# Substitutions in a nanobody directed at an M41 family peptidase

The surface covered by the starting nanobody comprised the end of one target helix, the loop that follows it, and the side of a second helix nearby. It offered exposed backbone for hydrogen bonding, a few nonpolar side chains and several charged ones. The target was a Streptomyces protein of peptidase family M41, possibly represented here by a single domain. All structures and effects on binding below are a computational model's estimates, and none was measured.

Target sequence: MSLRSTAEHEAAHAVVARHYRVPVHEVWVDPRTLAGRTECAKTSLQQTAVILAAGDLWCRELSALPYEDRACSDLRRFERDHGFQQLWHVEREARRILTQHREAVLGFAARLVREQHIVLTRSRAA

Starting nanobody: QVQLVESGGALVQPGGSLRLSCAASGFSLSLYNVRWYRQAPGKEREWVAGMTYIDGDTSYEDSVKGRFTISRDDARNTVYLQMNSLKPEDTAVYYCNVYLGGQYWGQGTQVTVSS

Structure prediction before any mutation:
């Protein structure tokens, strides 16, 4: 795992949230622990599921960087609440959005690696 | 049944070249990211290269950039790793990897770089 891989994971969450016009409050990555976080406003159950699936889906399917299965948190929580059939639909939607906004994910990830902690205002879609 | 089979590993001299193959069966390789990993004796498995299915983007571990090239032949359902300018530190078992509902690995192919 690398800082860039963590940054792409978090950027994917942020980009899907922006797609839904869900405010993203802050995004950070820690170069020492390789942990990261994207904090968003609350939204509908369906949009939340797609946002939560986005990080792992990006790293697994849309990034050429190494993939380590980190699904114990986001996908396991979603699977508990929604079942397998809804998970398939959620991942299909995340894939569609992330493919459409691939350059935005990569650009924001590069910014995250450089700045490491980005505090955003509410309702920033730009 | 999902299966990955690596081949092409051999003993070569430093500075030599090899091409590894990863033949897939039971699924279409064109629909999944493919990654190469390697594991030297007594070390943890490490990532070497990856290729996305969506647009064929590639990425490489720093120590192999410019020497190794990942490529894909969809008609043969096979991924390749071209390894040039081989060094003793490239000695390892090489594995290809796909995620499709779980991690899938091949059996590995041994590459040995020695005088």

Residues are numbered sequentially along each chain, without an antibody numbering scheme. Every substitution was made in the binder, and each variant was built on the running best and compared with it.

## 1. Y99W

Binder Tyr99, in CDR3, lay against target Arg60 and Tyr67. With Y99W, predicted binding moved sharply downward, and the starting design remained the running best. The variant could not be placed on the target with confidence. Tryptophan is larger than tyrosine and lacks its hydroxyl, but without reliable contacts the cause of the drop was unclear.

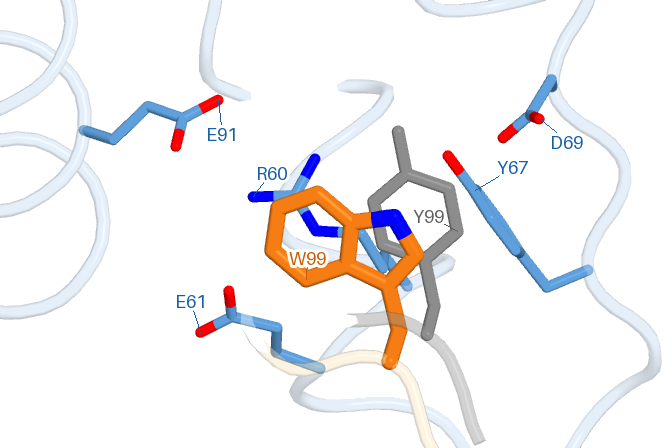
Y99W near target Arg60, Tyr67 and Asp69, with the old side chain in gray, the new one in orange and target residues in blue. In every panel, a dashed line is a polar contact in that particular model; the text counts only contacts that most of the models share.

## 2. N33T and T52R

Binder Asn33, in CDR1, hydrogen-bonded to the backbone of target Arg60, Glu61 and Ser63 and rested on Glu61. Binder Thr52, in CDR2, sat against target Ser63 and Ala64. The variant carrying N33T and T52R was predicted to bind far worse than the running best and was discarded. No dependable binding geometry emerged. A long, charged arginine may have fitted poorly so close to the target loop, although the two substitutions could not be separated.

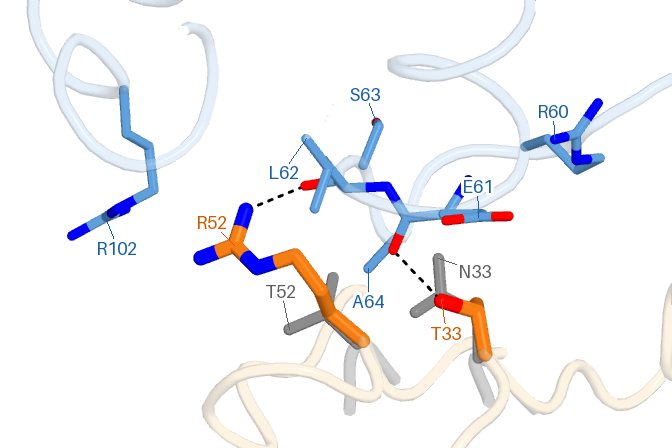
N33T and T52R beside target residues Arg60 to Ala64 and Arg102.

## 3. G50A and Y53V

In CDR2, binder Gly50 only grazed target Ala64, while binder Tyr53 lay against target Glu61. Predicted affinity after G50A and Y53V was greatly reduced, and neither was kept. The position of the binder became uncertain. Valine may have been too short to replace the ring's contact, or the added methyl at position 50 may have crowded the interface.

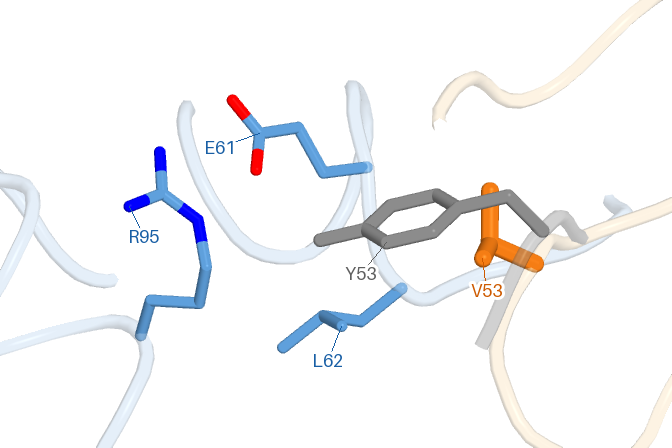
Y53V with target Glu61, Leu62 and Arg95, the variant overlaid on the earlier design's pose.

## 4. R35V and Y99D

Binder Arg35, in CDR1, hydrogen-bonded to the backbone of target Cys59, Ser63 and Leu65 and contacted Pro66 and Tyr67. Binder Tyr99 lay against target Arg60 and Tyr67. When R35V and Y99D were made together, modelled affinity fell steeply, and the pair was dropped. The model gave no trustworthy complex. A valine side chain cannot donate hydrogen bonds, and aspartate offers much less packing surface than tyrosine, so either could have been responsible.

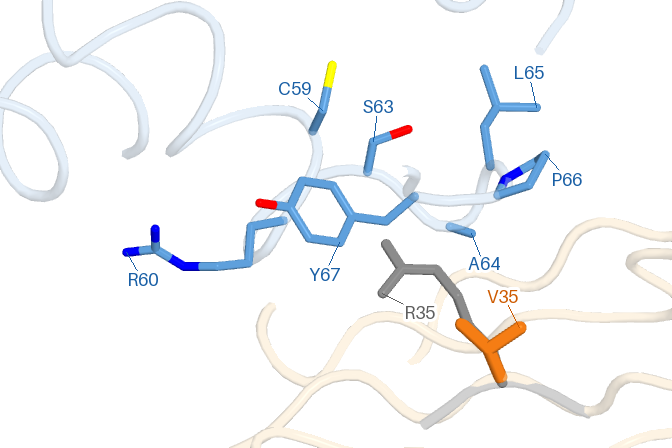
R35V with target Cys59, Arg60 and Ser63 to Tyr67, the variant overlaid on the earlier design's pose.

## 5. T58I

Binder Thr58, in CDR2, made only marginal contact with target Ala64. The T58I variant was expected to bind more loosely than the running best, which stayed in place. Its placement on the target was unreliable, and so slight an original contact did not explain the loss.

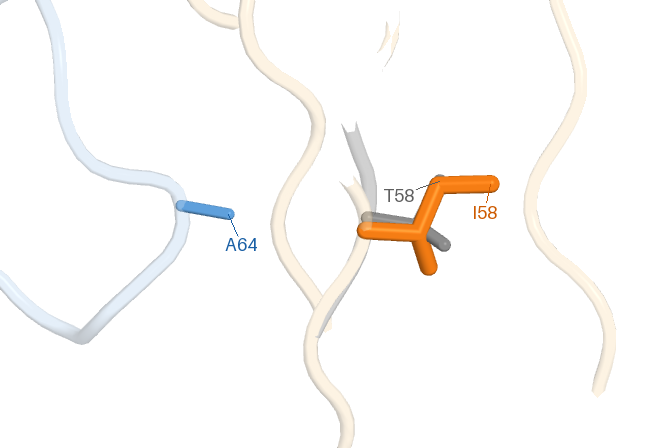
T58I and target Ala64.

## 6. S59R

Binder Ser59, in CDR2, rested on target Ala64. With S59R, predicted binding moved upward, and the variant became the running best. Arg59 retained the Ala64 contact, added one with target Leu65, and reached a further helix to form a salt bridge with target Glu8. The added packing and charge pairing apparently outweighed any repulsion from nearby target Arg4.

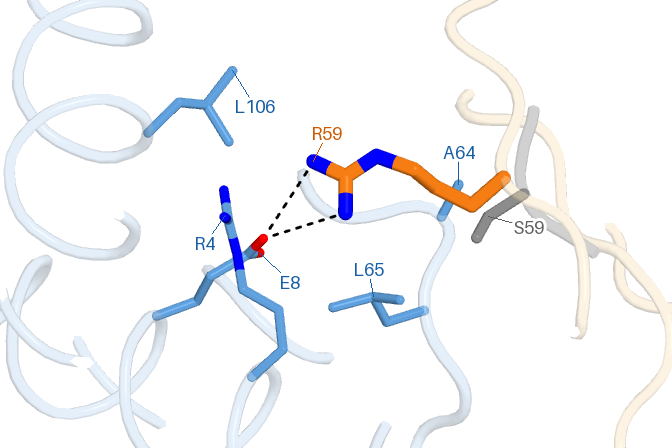
S59R with target Arg4, Glu8, Ala64 and Leu65.

## 7. D57F

Binder Asp57, in CDR2, formed a salt bridge with target Arg102. Set against the running best, the D57F variant was predicted to bind far better, and it was carried forward.

Phe57 packed against target Arg102 and Leu106. Elsewhere, binder Thr52 gained contact with target Leu62, binder Tyr53 hydrogen-bonded to target Glu61, and binder Ile54 met target Arg95. Binder Asn33 lost its hydrogen bond to the target Ser63 backbone, and binder Arg35 lost those to Cys59 and Ser63.

An exposed salt bridge often contributes little, because water competes for both charges, and binder Asp55 could also pair with Arg102. A ring covering the arginine and the neighbouring leucine was probably a better use of the position.

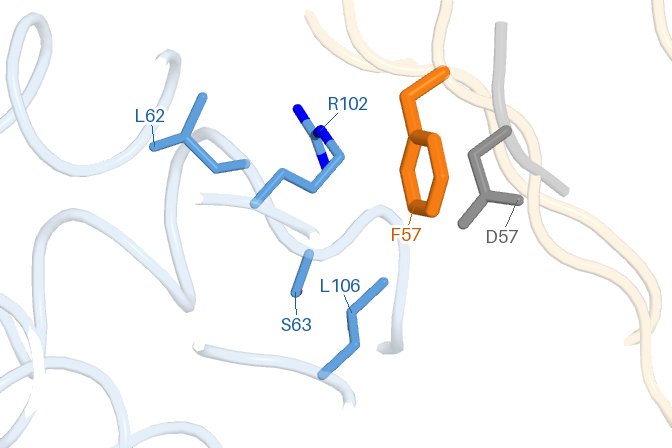
D57F with target Leu62, Ser63, Arg102 and Leu106.

## 8. N33Y

Binder Asn33 now hydrogen-bonded to the backbone of target Arg60 and Glu61 and rested on Glu61. Computed affinity after N33Y was reduced, so the substitution was not retained. Tyr33 contacted target Arg60, Glu61 and Ala64, and its hydrogen bonds went to the backbone of Ala64 and Leu65 instead. The long ring touched more of the target but overshot the helix end, which suggested that a compact polar residue suited this site better.

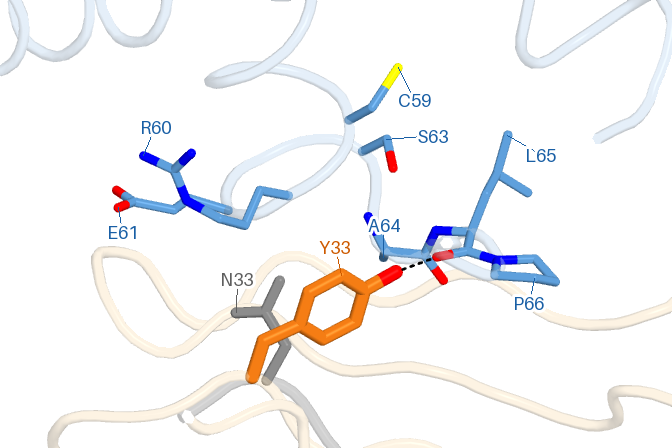
N33Y among target residues Cys59 to Glu61 and Ser63 to Pro66.

## 9. T52L

Binder Thr52 sat against target Leu62 and Ala64. When T52L was made, predicted affinity declined, and threonine was kept. Leu52 touched the same two residues, but its surroundings shifted. Binder Trp47 gained a hydrogen bond to the target Ala64 backbone. Binder Asn33 lost its bond to the target Arg60 backbone and its packing on Glu61, and binder Tyr53 lost its bond to Glu61. The larger side chain may have nudged its neighbours off the helix end without finding new partners itself.

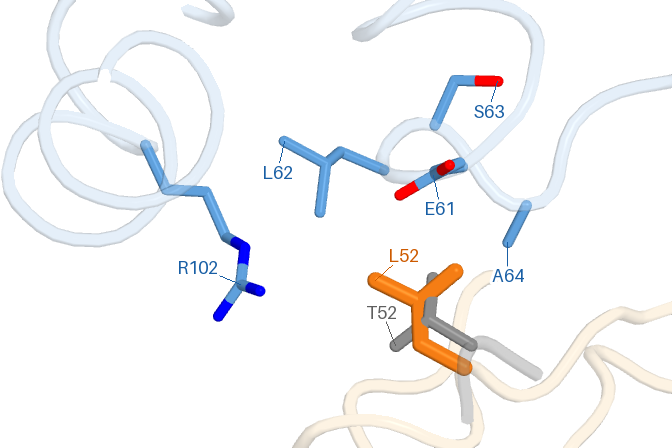
T52L beside target Glu61, Leu62, Ser63 and Ala64.

## 10. M51I and Y99R

Binder Met51, in CDR2, only brushed target Ala64. Binder Tyr99 by now lay against target Arg60, Tyr67 and Asp69 and hydrogen-bonded to Asp69. The variant with M51I and Y99R was expected to bind much like the running best and did not replace it. Ile51 remained peripheral. Arg99 kept the packing on Arg60 and Tyr67 and formed a salt bridge with Asp69, but brought its positive charge close to that of Arg60. Attraction and repulsion may have cancelled, although an effect of M51I could not be excluded.

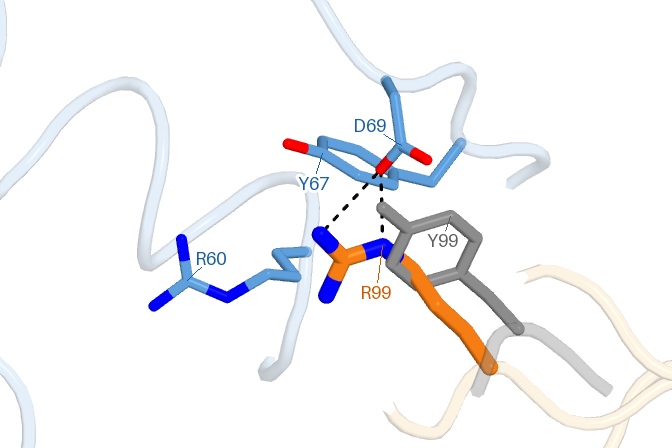
Y99R with target Arg60, Tyr67 and Asp69.

## 11. Y99W

The substitution from variant 1 was made again, now alongside S59R and D57F, with binder Tyr99 contacting target Arg60, Tyr67 and Asp69. Predicted binding moved in neither direction to any real extent, and tyrosine stayed. Trp99 packed on all three residues but made no hydrogen bond to Asp69, and binder Tyr53 lost its bond to target Glu61. The contrast with variant 1 suggested that firmer anchoring through CDR2 let the binder tolerate a change that the starting design could not.

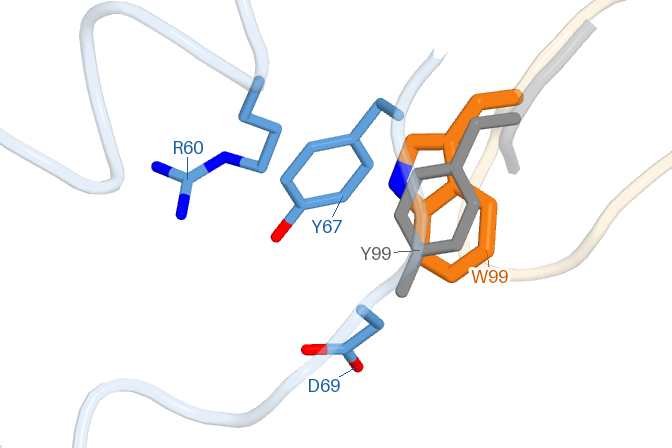
Y99W with target Arg60, Tyr67 and Asp69.

## 12. N33T and L100I

Binder Asn33 hydrogen-bonded to the backbone of target Arg60 and Glu61, while binder Leu100, in CDR3, had no consistent target contact. The variant combining N33T and L100I was judged better in predicted binding and became the running best.

Thr33 kept the packing and backbone hydrogen bond at Glu61, and Ile100 stayed clear of the target. Binder Arg35 gained hydrogen bonds to the backbone of target Cys59 and Arg60, and binder Trp47 gained one to that of Ala64. The compact threonine may have made room for Arg35 at the helix end, but an indirect contribution from Ile100 was also possible. The result cast suspicion on T52R in variant 2, though that variant had a different background.

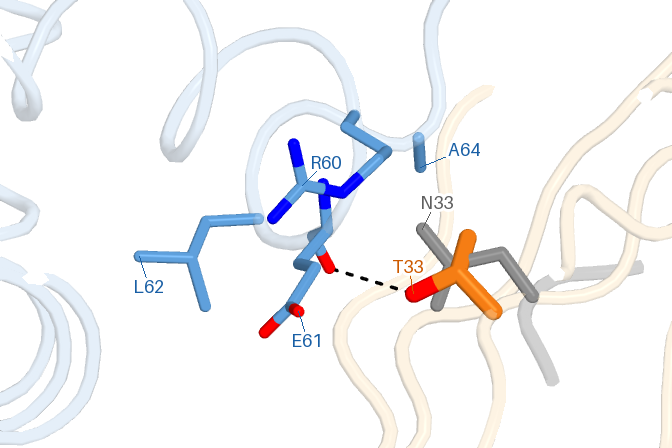
N33T with target Arg60, Glu61, Leu62 and Ala64.

## 13. R59V

Binder Arg59 paired with target Glu8 near Arg4, hydrogen-bonded to the target Ser63 backbone, and packed on Ala64 and Leu65. Modelled affinity after R59V was reduced, and arginine was retained. Val59 preserved both packing contacts and removed the like-charge pairing with Arg4, but lost the salt bridge and hydrogen bond. Together with variant 6, this suggested that the arginine's reach and polar head mattered beyond its packing.

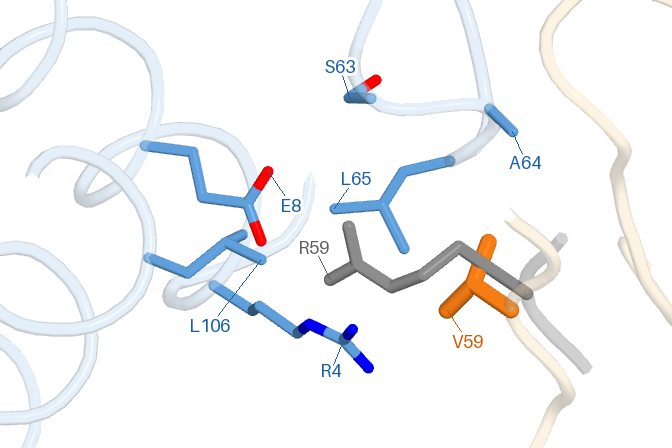
R59V with target Arg4, Glu8, Ser63, Ala64 and Leu65.

## 14. Q103N

Binder Gln103, in CDR3, hydrogen-bonded to the backbone of target Tyr67. When Q103N was made, predicted affinity was about preserved, and the running best was unchanged. Asn103, shorter by one methylene group, made no lasting contact with the target. The lost bond therefore seemed to contribute little.

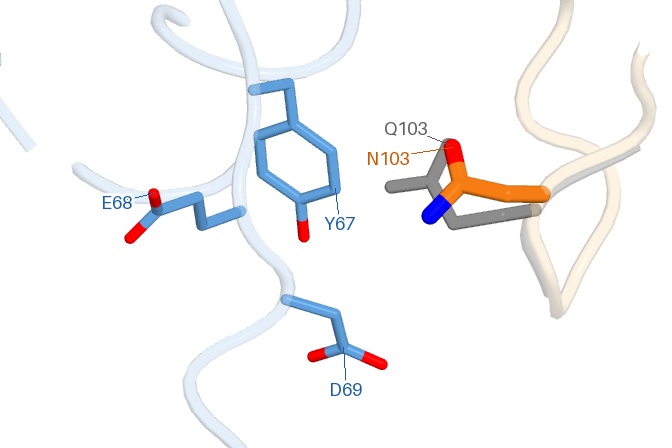
Q103N near target Tyr67, Glu68 and Asp69.

## 15. R35K

Binder Arg35 hydrogen-bonded to the backbone of target Cys59, Arg60 and Leu65 and packed on Leu65. The R35K variant was predicted to bind far more loosely than the running best and was rejected.

Lys35 bonded to the backbone of Cys59, Ser63 and Leu65, but lost the Arg60 bond and the Leu65 packing. Binder Thr33 and Tyr53 lost their packing and hydrogen bond, respectively, with target Glu61. Binder Thr52 shifted from target Leu62 to Ser63, while Tyr53 met target Leu62 and binder Ile54 met target Thr99.

Positive charge alone was evidently insufficient. Arginine's broad, flat guanidinium group can span several backbone carbonyls, and it probably held the helix end and loop in an arrangement that lysine's single amino group could not.

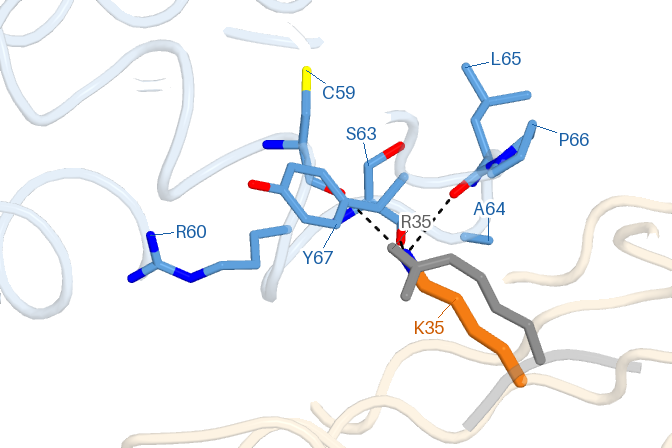
R35K with target Cys59, Arg60 and Ser63 to Tyr67.

## The final design and what the target favors

The best design overall was variant 12, which carried N33T, D57F, S59R and L100I. It was predicted to bind far better than the starting nanobody, with a confidently modelled interface.

Final sequence: QVQLVESGGALVQPGGSLRLSCAASGFSLSLYTVRWYRQAPGKEREWVAGMTYIDGFTRYEDSVKGRFTISRDDARNTVYLQMNSLKPEDTAVYYCNVYIGGQYWGQGTQVTVSS

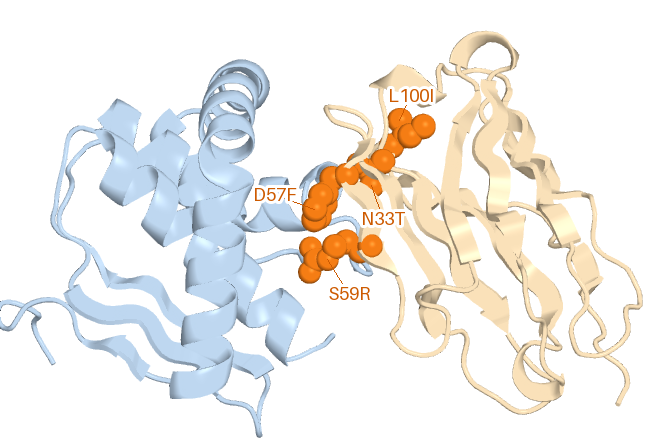
The final complex, with the target in pale blue, the binder in pale orange and the side chains that differ from the start as orange spheres.

The predictions favored a binder that grips the target backbone from Cys59 to Leu65. Arginine at binder position 35 was central to this, supported by a compact polar residue at 33 and a small one at 52. Binder framework residues Tyr37 and Trp47 covered target Pro66, and binder Tyr53 hydrogen-bonded to target Glu61 and Arg95, although none of these three was tested alone.

Beyond that core, the predictions favored an aromatic ring at binder position 57 against target Arg102 and Leu106, with binder Asp55 supplying the salt bridge to Arg102. At position 59 they favored a long, positively charged side chain able to reach target Glu8. Once these were in place, position 99 tolerated other large side chains, and the hydrogen bond from position 103 appeared dispensable.

They disfavored lysine in place of Arg35, added bulk at positions 33 and 52, a short side chain at 59 and isoleucine at 58.